# Tuning a nanobody against a GNAT acetyltransferase

A glutamate stood out on one helix of the target, a charged side chain beside a patch of leucines and a tryptophan. The target was a GNAT family acetyltransferase from Alteromonadales, and the binder was a 126-residue nanobody with three binding loops, CDR1, CDR2 and CDR3. Every structure and outcome here was computed, and none was measured in a laboratory.

Target sequence: MKYQFGSGTVSDVLDVLALTPEFENVICADSIGNRLAGRNYLILVARYEAKPVGFKVGYELPDGQFYSWLGGVIPEHRQMKVASQLRLLQESWAIENGFNSIKVKSMNQFPAMLQMLIASGYQICGYENNGSIAESKIEFIKFLQPQ

Starting nanobody: EVQLVESGGGLVQPGGSLRLSCAASGFDSDDYYIIHWVRRAPGKGEELVARIWGGSDLTYYADSVKGRFTISADISKNTAYLQMNSLRVEDTAVYYCARSDYREYGREYYPSFYHWGQGTLVTVSS

The two are predicted to dock like this:
């Protein structure tokens, strides 16, 4: 399958979310635009035949950090390296824009995601207790320059 | 062997347009690269002008050229372009194209590998 990658809009993200069952109601209640307003941000979109099928959204934090906030790929296009390509584009964009690190959170109940982050050079830097071990989030950081 | 050849520079009046080309050859099969346009004006250091990520339409523009310059690529010709519109005297510089890689292996980043062209002169003068 042939995918086109590039920047996108909040509307593109909403189109993907509408086709992604595991992203519920709470995201739709908060405006993505309001979350990004006033920040240096990046919206990356993967398209198949001009339709958005995946996205990755992040924004700046203080002290030269970038936060990888939200991402998803619709089920029909998973396991096609779309998420991996979006990650590489986000990382290279962050490097070229002078960020020193990327932060990301993932739930404890997703061991494959945790393993992939560690394999990709992310290091554990915290734990966000969300009331259960499974739903608590592991906090990761990846430094974008040699330490 | 990767080789980059710039063309399209010249003399133009303020408000005019030029289109620079960066012809590349000797590619690996790897699509994980960035084409950069960088300029060096007399008495000034290097200034990044624009980037395009290979295999995507993700781009970046310096604030000084946003809305006036457009970077693009033609995969079939292995060529990247910089379309420069509404040129100003301060755009006078030698323009270079460069290629870097953004692929990652393991837990360590590989050093960026830059290949450079020889540059093409753009002069904007009345």
């Amino acid at each position: 399958m042939k995918y086109q990658f590039g920047s996108g809009t909040v509307s593109d993200v909403l189109d993907v979310l509408a086709l992604t069952p595991e992203f519920e109601n709470v995201i739709c209640a908060d405006s993505i635009g309001n979350r990004l307003a006033g920040r240096n941000y990046l919206i990356l979109v993967a398209r198949y035949e001009a339709k958005p099928v995946g996205f990755k959204v992040g924004y700046e934090l203080p002290d030269g950090q970038f936060y990888s906030w939200l991402g998803g790929v619709i089920p029909e296009h998973r396991q096609m390296k779309v998420a991996s390509q979006l990650r590489l584009l986000q990382e290279s964009w962050a490097i070229e824009n002078g960020f020193n690190s990327i932060k990301v959170k993932s739930m404890n109940q997703f061991p494959a995601m945790l393993q992939m982050l560690i394999a990709s050079g992310y290091q554990i830097c915290g734990y966000e207790n969300n009331g259960s071990i499974a739903e608590s989030k592991i906090e990761f950081i990846k430094f974008l320059q040699p330490q | 062997e990767v080789q980059l050849v710039e063309s399209g520079g010249g003399l133009v009046q303020p408000g005019g347009s030029l289109r620079l080309s960066c012809a590349a050859s000797g590619f690996d099969s790897d699509d994980y690269y960035i084409i950069h346009w960088v300029r060096r004006a007399p008495g000034k250091g290097e200034e990044l002008v624009a980037r395009i990520w290979g295999g995507s339409d993700l781009t970046y523009y310096a604030d000084s050229v946003k809305g006036r310059f457009t970077i693009s690529a033609d995969i079939s010709k292995n060529t990247a372009y910089l379309q420069m519109n509404s040129l100003r005297v301060e755009d006078t510089a030698v323009y270079y194209c460069a290629r870097s890689d953004y692929r990652e292996y393991g837990r360590e980043y590989y050093p960026s590998f830059y290949h450079w062209g020889q540059g093409t002169l753009v002069t904007v003068s009345s």

Residues are numbered sequentially along each chain, without an antibody numbering scheme. In the starting model, that glutamate, target Glu96, met binder Ile34, Arg51 and Trp53. Each mutant was made from the best design so far, called the template.

## 1. Leucine 58 to glutamine, tyrosine 114 to isoleucine

The form with leucine 58 changed to glutamine and tyrosine 114 to isoleucine was predicted to grip the target far less tightly. In CDR2, Leu58 had nestled against target Leu44, Leu89 and Trp93, while Tyr114 in CDR3 only grazed target Glu96. The mutant could not be placed reliably. A polar amide probably suited that oily patch poorly, although neither change was tested alone. The starting design remained the template.

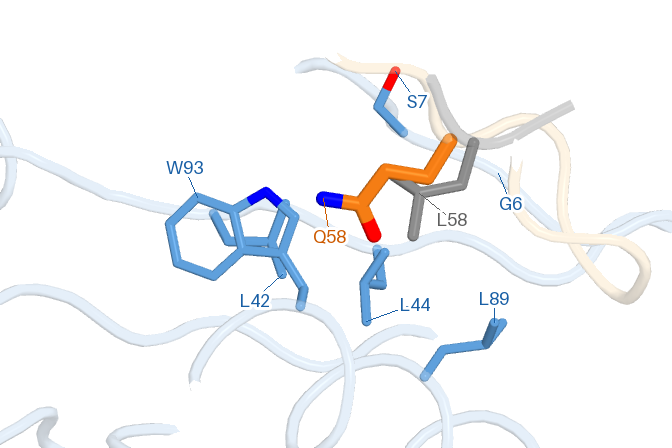
Leucine 58 to glutamine, overlaid on the template's pose, with the old side chain gray, the new one orange and target residues, including Leu44, Leu89 and Trp93, blue. Dashes in these pictures mark polar contacts in a single prediction; a bond that most other predictions lack is treated as absent in the text.

## 2. Arginine 51 to lysine, tyrosine 102 to asparagine

Changing arginine 51 to lysine and tyrosine 102 to asparagine was predicted to strongly disfavor complex formation. Arg51 in CDR2 had formed a salt bridge with target Glu96. Tyr102 in CDR3 had hydrogen-bonded to target Gln85 and lain against Leu88, Leu89 and Ser92. No dependable arrangement emerged. Lysine's shorter reach, the missing ring or both could have been responsible, and the pair was dropped.

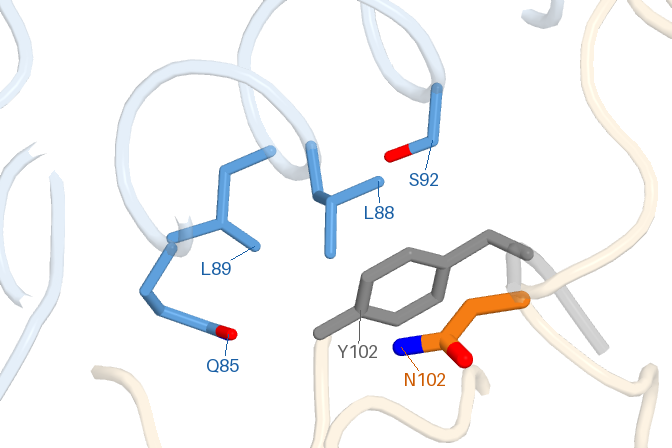
Tyrosine 102 to asparagine, overlaid on the template's pose beside target Gln85, Leu88, Leu89 and Ser92.

## 3. Tyrosine 102 to lysine, tyrosine 109 to aspartate

With tyrosine 102 changed to lysine and tyrosine 109 to aspartate, the modelled complex was far looser than the template's. Both CDR3 rings gave way to charges, and the binder's position became uncertain. Tyr109 had only brushed target Phe143, so losing Tyr102's contact with the target leucines seemed the likelier cause. Neither change was kept.

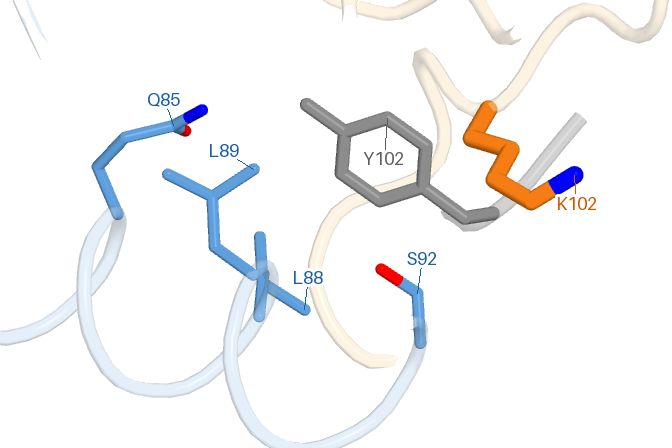
Tyrosine 102 to lysine, overlaid on the template's pose near target Gln85, Leu88, Leu89 and Ser92.

## 4. Isoleucine 34 to valine

When isoleucine 34 was changed to valine, the computed verdict for binding was improvement. The smaller CDR1 side chain no longer touched target Glu96 steadily, but binder Ser100 and Tyr102 gained hydrogen bonds to it. Tyr102 also traded contact with target Leu89 for Ile95. Trimming one carbon may have let these polar groups approach the carboxylate. This mutant became the template.

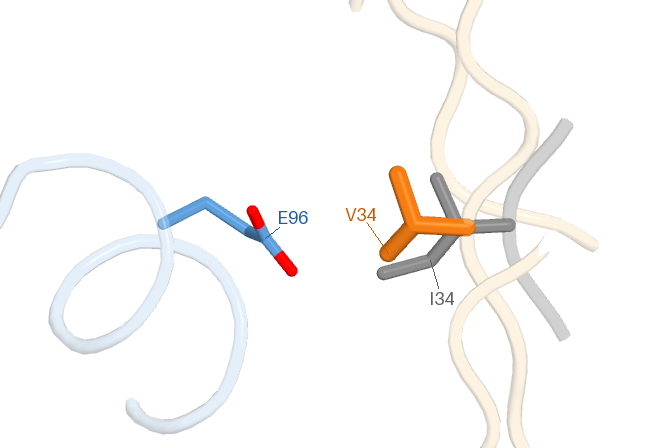
Isoleucine 34 to valine beside target Glu96.

## 5. Serine 56 to valine, tyrosine 110 to aspartate

The binder with serine 56 changed to valine and tyrosine 110 to aspartate was expected to hold the target far less tightly. Ser56 in CDR2 had rested on target Phe5 and Leu89, while Tyr110 in CDR3 had no stable target contact. The mutant found no convincing placement, and the contacts did not explain why. The template stood.

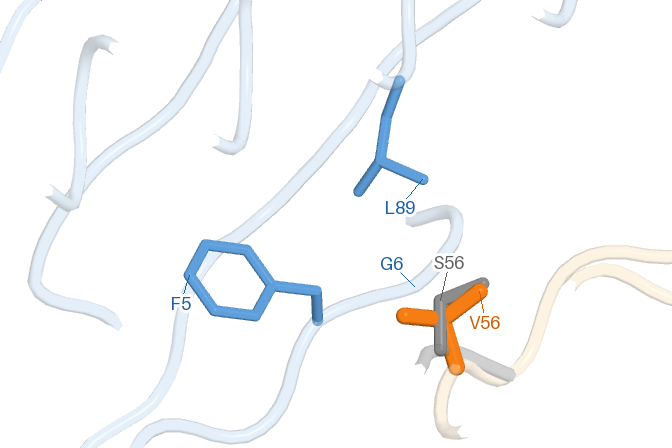
Serine 56 to valine near target Phe5, Gly6 and Leu89.

## 6. Serine 56 to valine, serine 100 to arginine

Changing serine 56 to valine and serine 100 to arginine was predicted to strongly favor complex formation. Val56 still touched target Phe5 and Leu89. In CDR3, Arg100 replaced serine's hydrogen bond to target Glu96 with a salt bridge, while binder Arg51 lost its own bridge. Binder His36 gained a hydrogen bond to Glu96, and binder Asp57 a backbone bond to target Ser7.

Position 100 may have offered a better approach to the carboxylate. Valine's presence here also cast suspicion on Asp110 in mutant 5. Both changes entered the template.

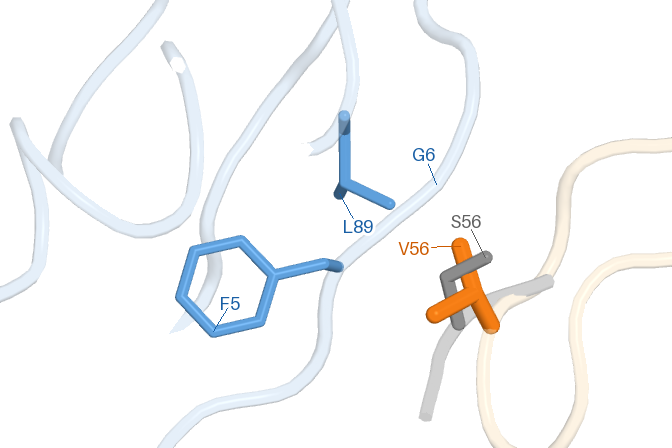
Serine 56 to valine with target Phe5, Gly6 and Leu89.

## 7. Valine 56 to serine, glycine 106 to tyrosine

With valine 56 returned to serine and glycine 106 changed to tyrosine, the modelled complex was about as tight as the template's. Ser56 kept the contacts with target Phe5 and Leu89, and Tyr106 in CDR3 found no lasting partner. Binder Asp57 lost its backbone bond to target Ser7, while binder Glu108 reached target Gly121. This suggested that Arg100 had supplied most of the preceding gain, though the accompanying tyrosine left some doubt. The template kept Val56 and Gly106.

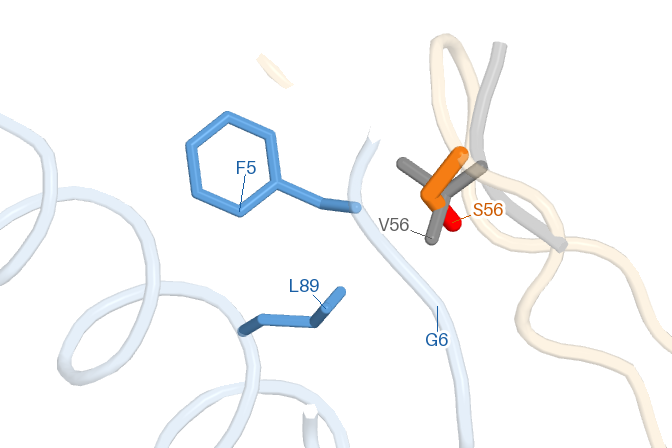
Valine 56 to serine beside target Phe5, Gly6 and Leu89.

## 8. Arginine 51 to histidine, glutamate 108 to tyrosine

For arginine 51 to histidine with glutamate 108 to tyrosine, the computed verdict was severe impairment. Arg51 had lain against target Glu96, whereas His51 only skimmed target Asn97. In CDR3, Tyr108 touched target Ser120, Gly121 and Lys142 but gave up glutamate's salt bridge to that lysine. Binder Trp53 also lost its hydrogen bond to target Ser92. Either weaker support around the helix or the missing charge pair could have mattered, and both changes were discarded.

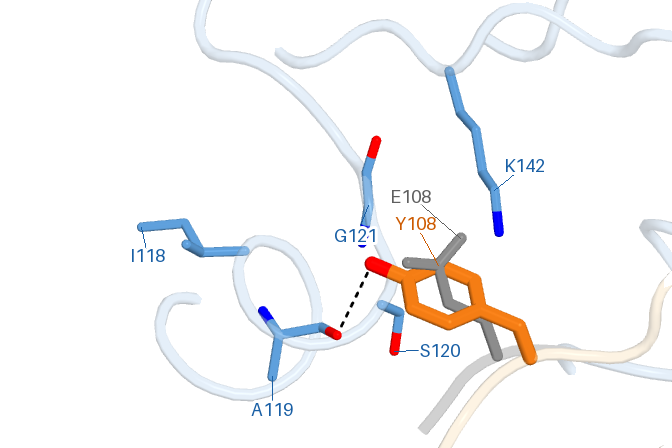
Glutamate 108 to tyrosine near target Ser120, Gly121 and Lys142.

## 9. Tyrosine 32 to glutamate

The tyrosine 32 to glutamate form was predicted to grip the target far less tightly. In CDR1, Tyr32 had hydrogen-bonded to target Gln85 and leaned on both Gln85 and Leu88. The mutant had no trustworthy bound position. A carboxylate is costly to remove from water and was probably a poor neighbor for the leucine. The template was unchanged.

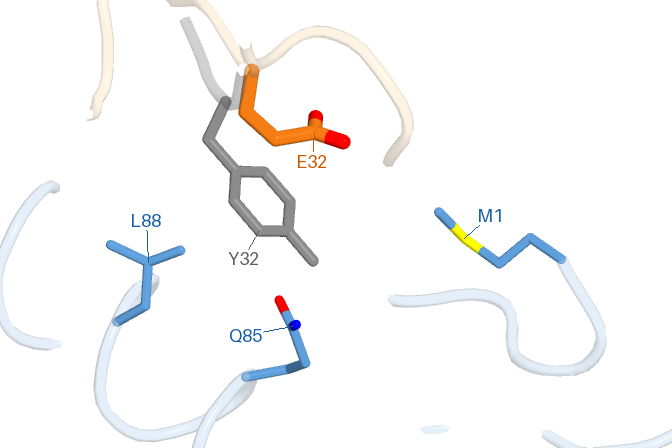
Tyrosine 32 to glutamate, overlaid on the template's pose near target Gln85 and Leu88.

## 10. Aspartate 57 to histidine, leucine 58 to tyrosine

Changing aspartate 57 to histidine and leucine 58 to tyrosine was expected to greatly hinder complex formation. In CDR2, Asp57 had paired its backbone with those of target Phe5 and Ser7, while Leu58 touched target Leu44 and Trp93. The mutant's placement was unresolved. Tyrosine may have been too bulky for leucine's niche, but this pair alone could not show that. Neither change was carried forward.

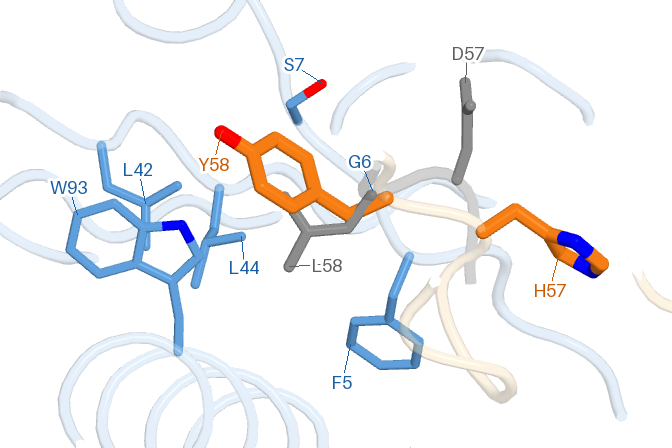
Aspartate 57 to histidine and leucine 58 to tyrosine, overlaid on the template's pose near target Phe5, Ser7, Leu44 and Trp93.

## 11. Tyrosine 32 to isoleucine, tyrosine 109 to leucine

With tyrosine 32 changed to isoleucine and tyrosine 109 to leucine, the modelled complex was tighter than the template's. Ile32 let go of target Gln85 and covered Leu88 and Leu89. Leu109 kept tyrosine's contact with target Leu88 and added Glu91 and Ser92. Compact hydrophobic side chains apparently fitted this helix face better than the rings, although their separate contributions were unknown. Both joined the template.

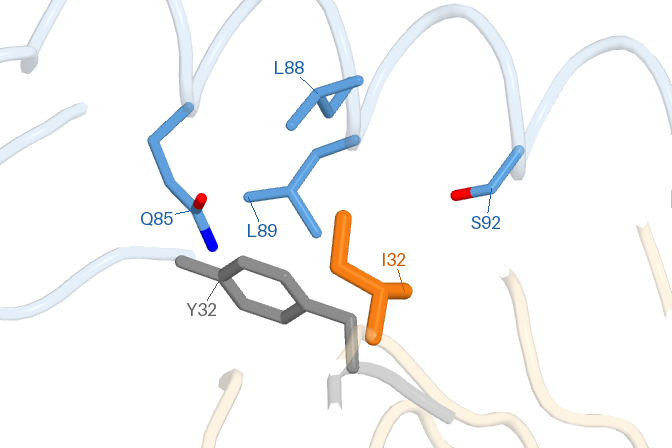
Tyrosine 32 to isoleucine beside target Gln85, Leu88, Leu89 and Ser92.

## 12. Aspartate 57 to histidine

When aspartate 57 to histidine was introduced alone, the computed verdict was essentially no change. His57 preserved the backbone hydrogen bonds to target Phe5 and Ser7, which plausibly made the side chain unimportant. This pointed to Tyr58 as the problem in mutant 10, albeit on an earlier template. Asp57 stayed.

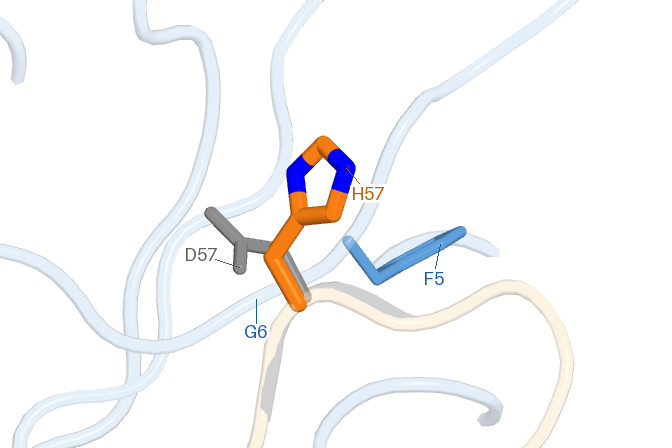
Aspartate 57 to histidine alongside target Phe5 and Gly6.

## 13. Arginine 107 to threonine

The arginine 107 to threonine form was predicted to grip the target about as tightly as the template. In CDR3, Arg107 had touched target Ala119 and Ser120. Thr107 touched Ser120 and Gly121 and made a backbone hydrogen bond to target Lys142. Binder Glu108 and Tyr110 reached target Gln145, while binder Arg51 lost a hydrogen bond to the backbone of target Glu96. The new contacts brought no clear gain, and Arg107 was retained.

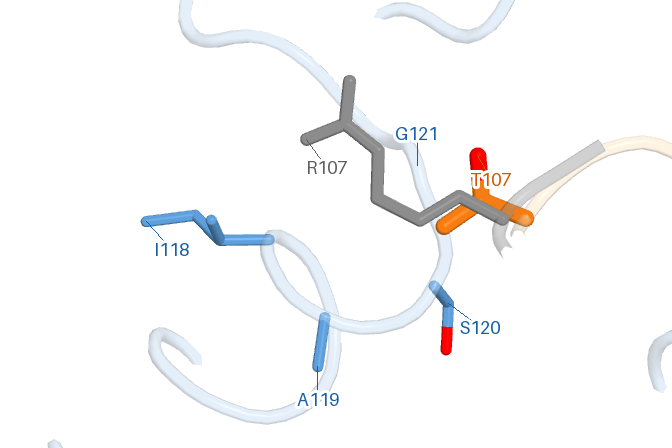
Arginine 107 to threonine near target Ala119, Ser120 and Gly121.

## 14. Tyrosine 102 to lysine

On its own, tyrosine 102 to lysine was predicted to strongly disfavor complex formation. Tyr102 had pressed against target Ser92, Ile95 and Glu96 and hydrogen-bonded to the glutamate. Lys102 made a salt bridge there but lost Ile95. Binder Pro111 picked up Ile95, and binder Trp53 gained packing against Ser92 as Leu109 lost it. With binder Arg100 already paired to Glu96, another positive charge probably could not repay the loss of the ring. The template kept its tyrosine.

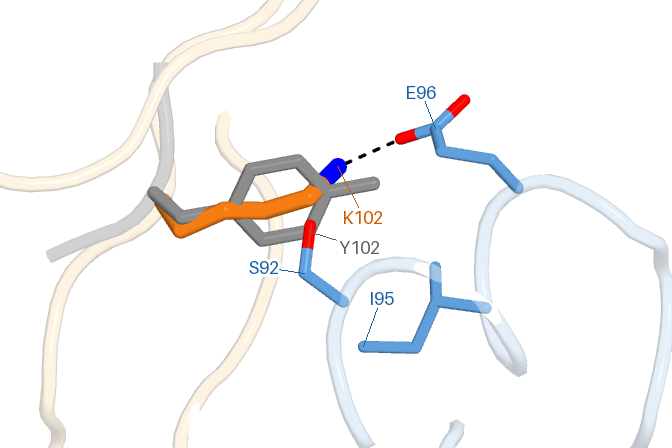
Tyrosine 102 to lysine beside target Ser92, Ile95 and Glu96.

## 15. Aspartate 57 to glutamate

With aspartate 57 changed to glutamate, the modelled complex was hardly different from the template's. The longer acid maintained the backbone bonds to target Phe5 and Ser7, as histidine had, strengthening the inference that this position worked through its main chain. The change was not adopted.

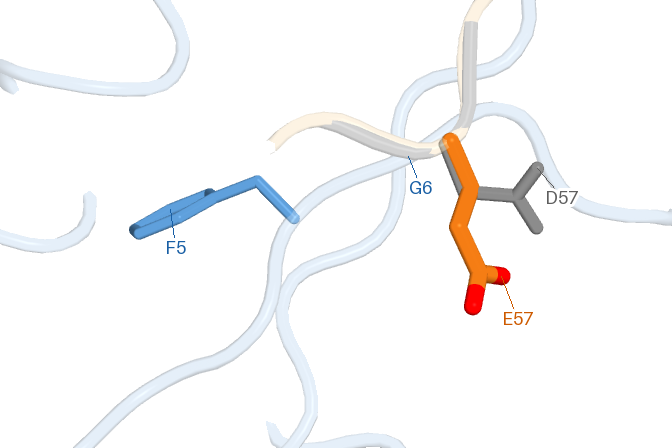
Aspartate 57 to glutamate alongside target Phe5 and Gly6.

## 16. Glutamate 104 to tyrosine, glutamate 108 to aspartate

For glutamate 104 to tyrosine with glutamate 108 to aspartate, the computed verdict was no appreciable change. In CDR3, Tyr104 stayed on target Leu88 and added a hydrogen bond to Glu91. Asp108 touched target Gln145, whereas Glu108 had no steady partner in this template. Binder Arg100, Arg107 and Tyr110 gained contacts with target Gln147, Ile118 and Gln145, respectively. These additions may have been too peripheral to matter, and the template stood.

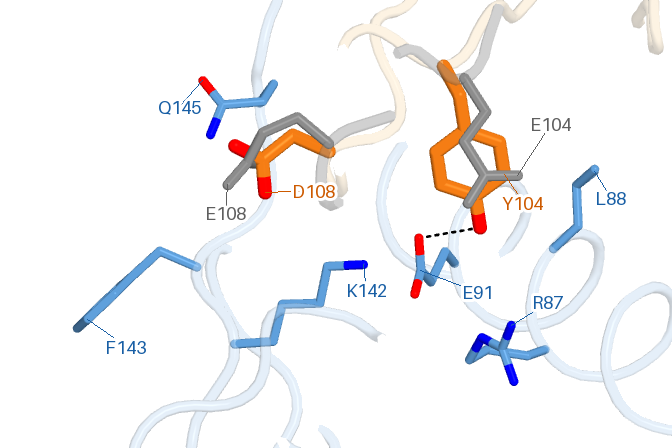
Glutamate 104 to tyrosine and glutamate 108 to aspartate near target Leu88, Glu91, Lys142 and Gln145.

## The resulting design

Mutant 11 was the best overall, with far better predicted binding than the start. It carried tyrosine 32 to isoleucine, isoleucine 34 to valine, serine 56 to valine, serine 100 to arginine and tyrosine 109 to leucine.

Final nanobody: EVQLVESGGGLVQPGGSLRLSCAASGFDSDDIYVIHWVRRAPGKGEELVARIWGGVDLTYYADSVKGRFTISADISKNTAYLQMNSLRVEDTAVYYCARRDYREYGRELYPSFYHWGQGTLVTVSS

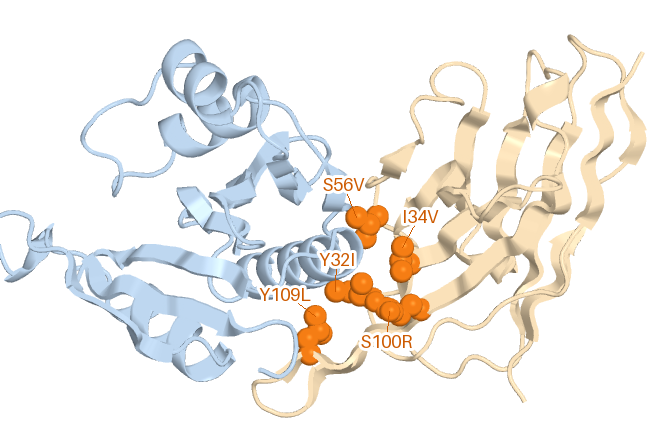
The whole final complex, with the target pale blue, the binder pale orange and side chains that differ from the start as orange spheres.

## What this target wants from a binder

The predictions favored surrounding target Glu96 with polar partners: a salt bridge from binder Arg100 and hydrogen bonds from His36, Arg51, Tyr102 and Tyr114. Nearby, valine was preferred to isoleucine at binder position 34. Position 102 appeared to need tyrosine's combination of ring and hydroxyl, since every mutant that replaced it fared far worse, even when a salt bridge formed.

On the oily surfaces, the models favored moderately sized hydrophobic side chains, with binder Ile32 and Leu109 around target Leu88 and binder Leu58 against target Leu44 and Trp93. Binder Trp53 also lay against Trp93 and hydrogen-bonded to target Ser92. Along the target strand at Phe5 and Ser7, binder position 57 supplied backbone pairing and accepted aspartate, glutamate or histidine.

The predictions argued against glutamate at binder position 32 and lysine at 102. Less certainly, because the changes came in pairs, they argued against polar or bulky replacements for Leu58, replacing Arg51, and aspartate at 110. Extra contacts from binder positions 104, 107 and 108 brought no clear predicted benefit.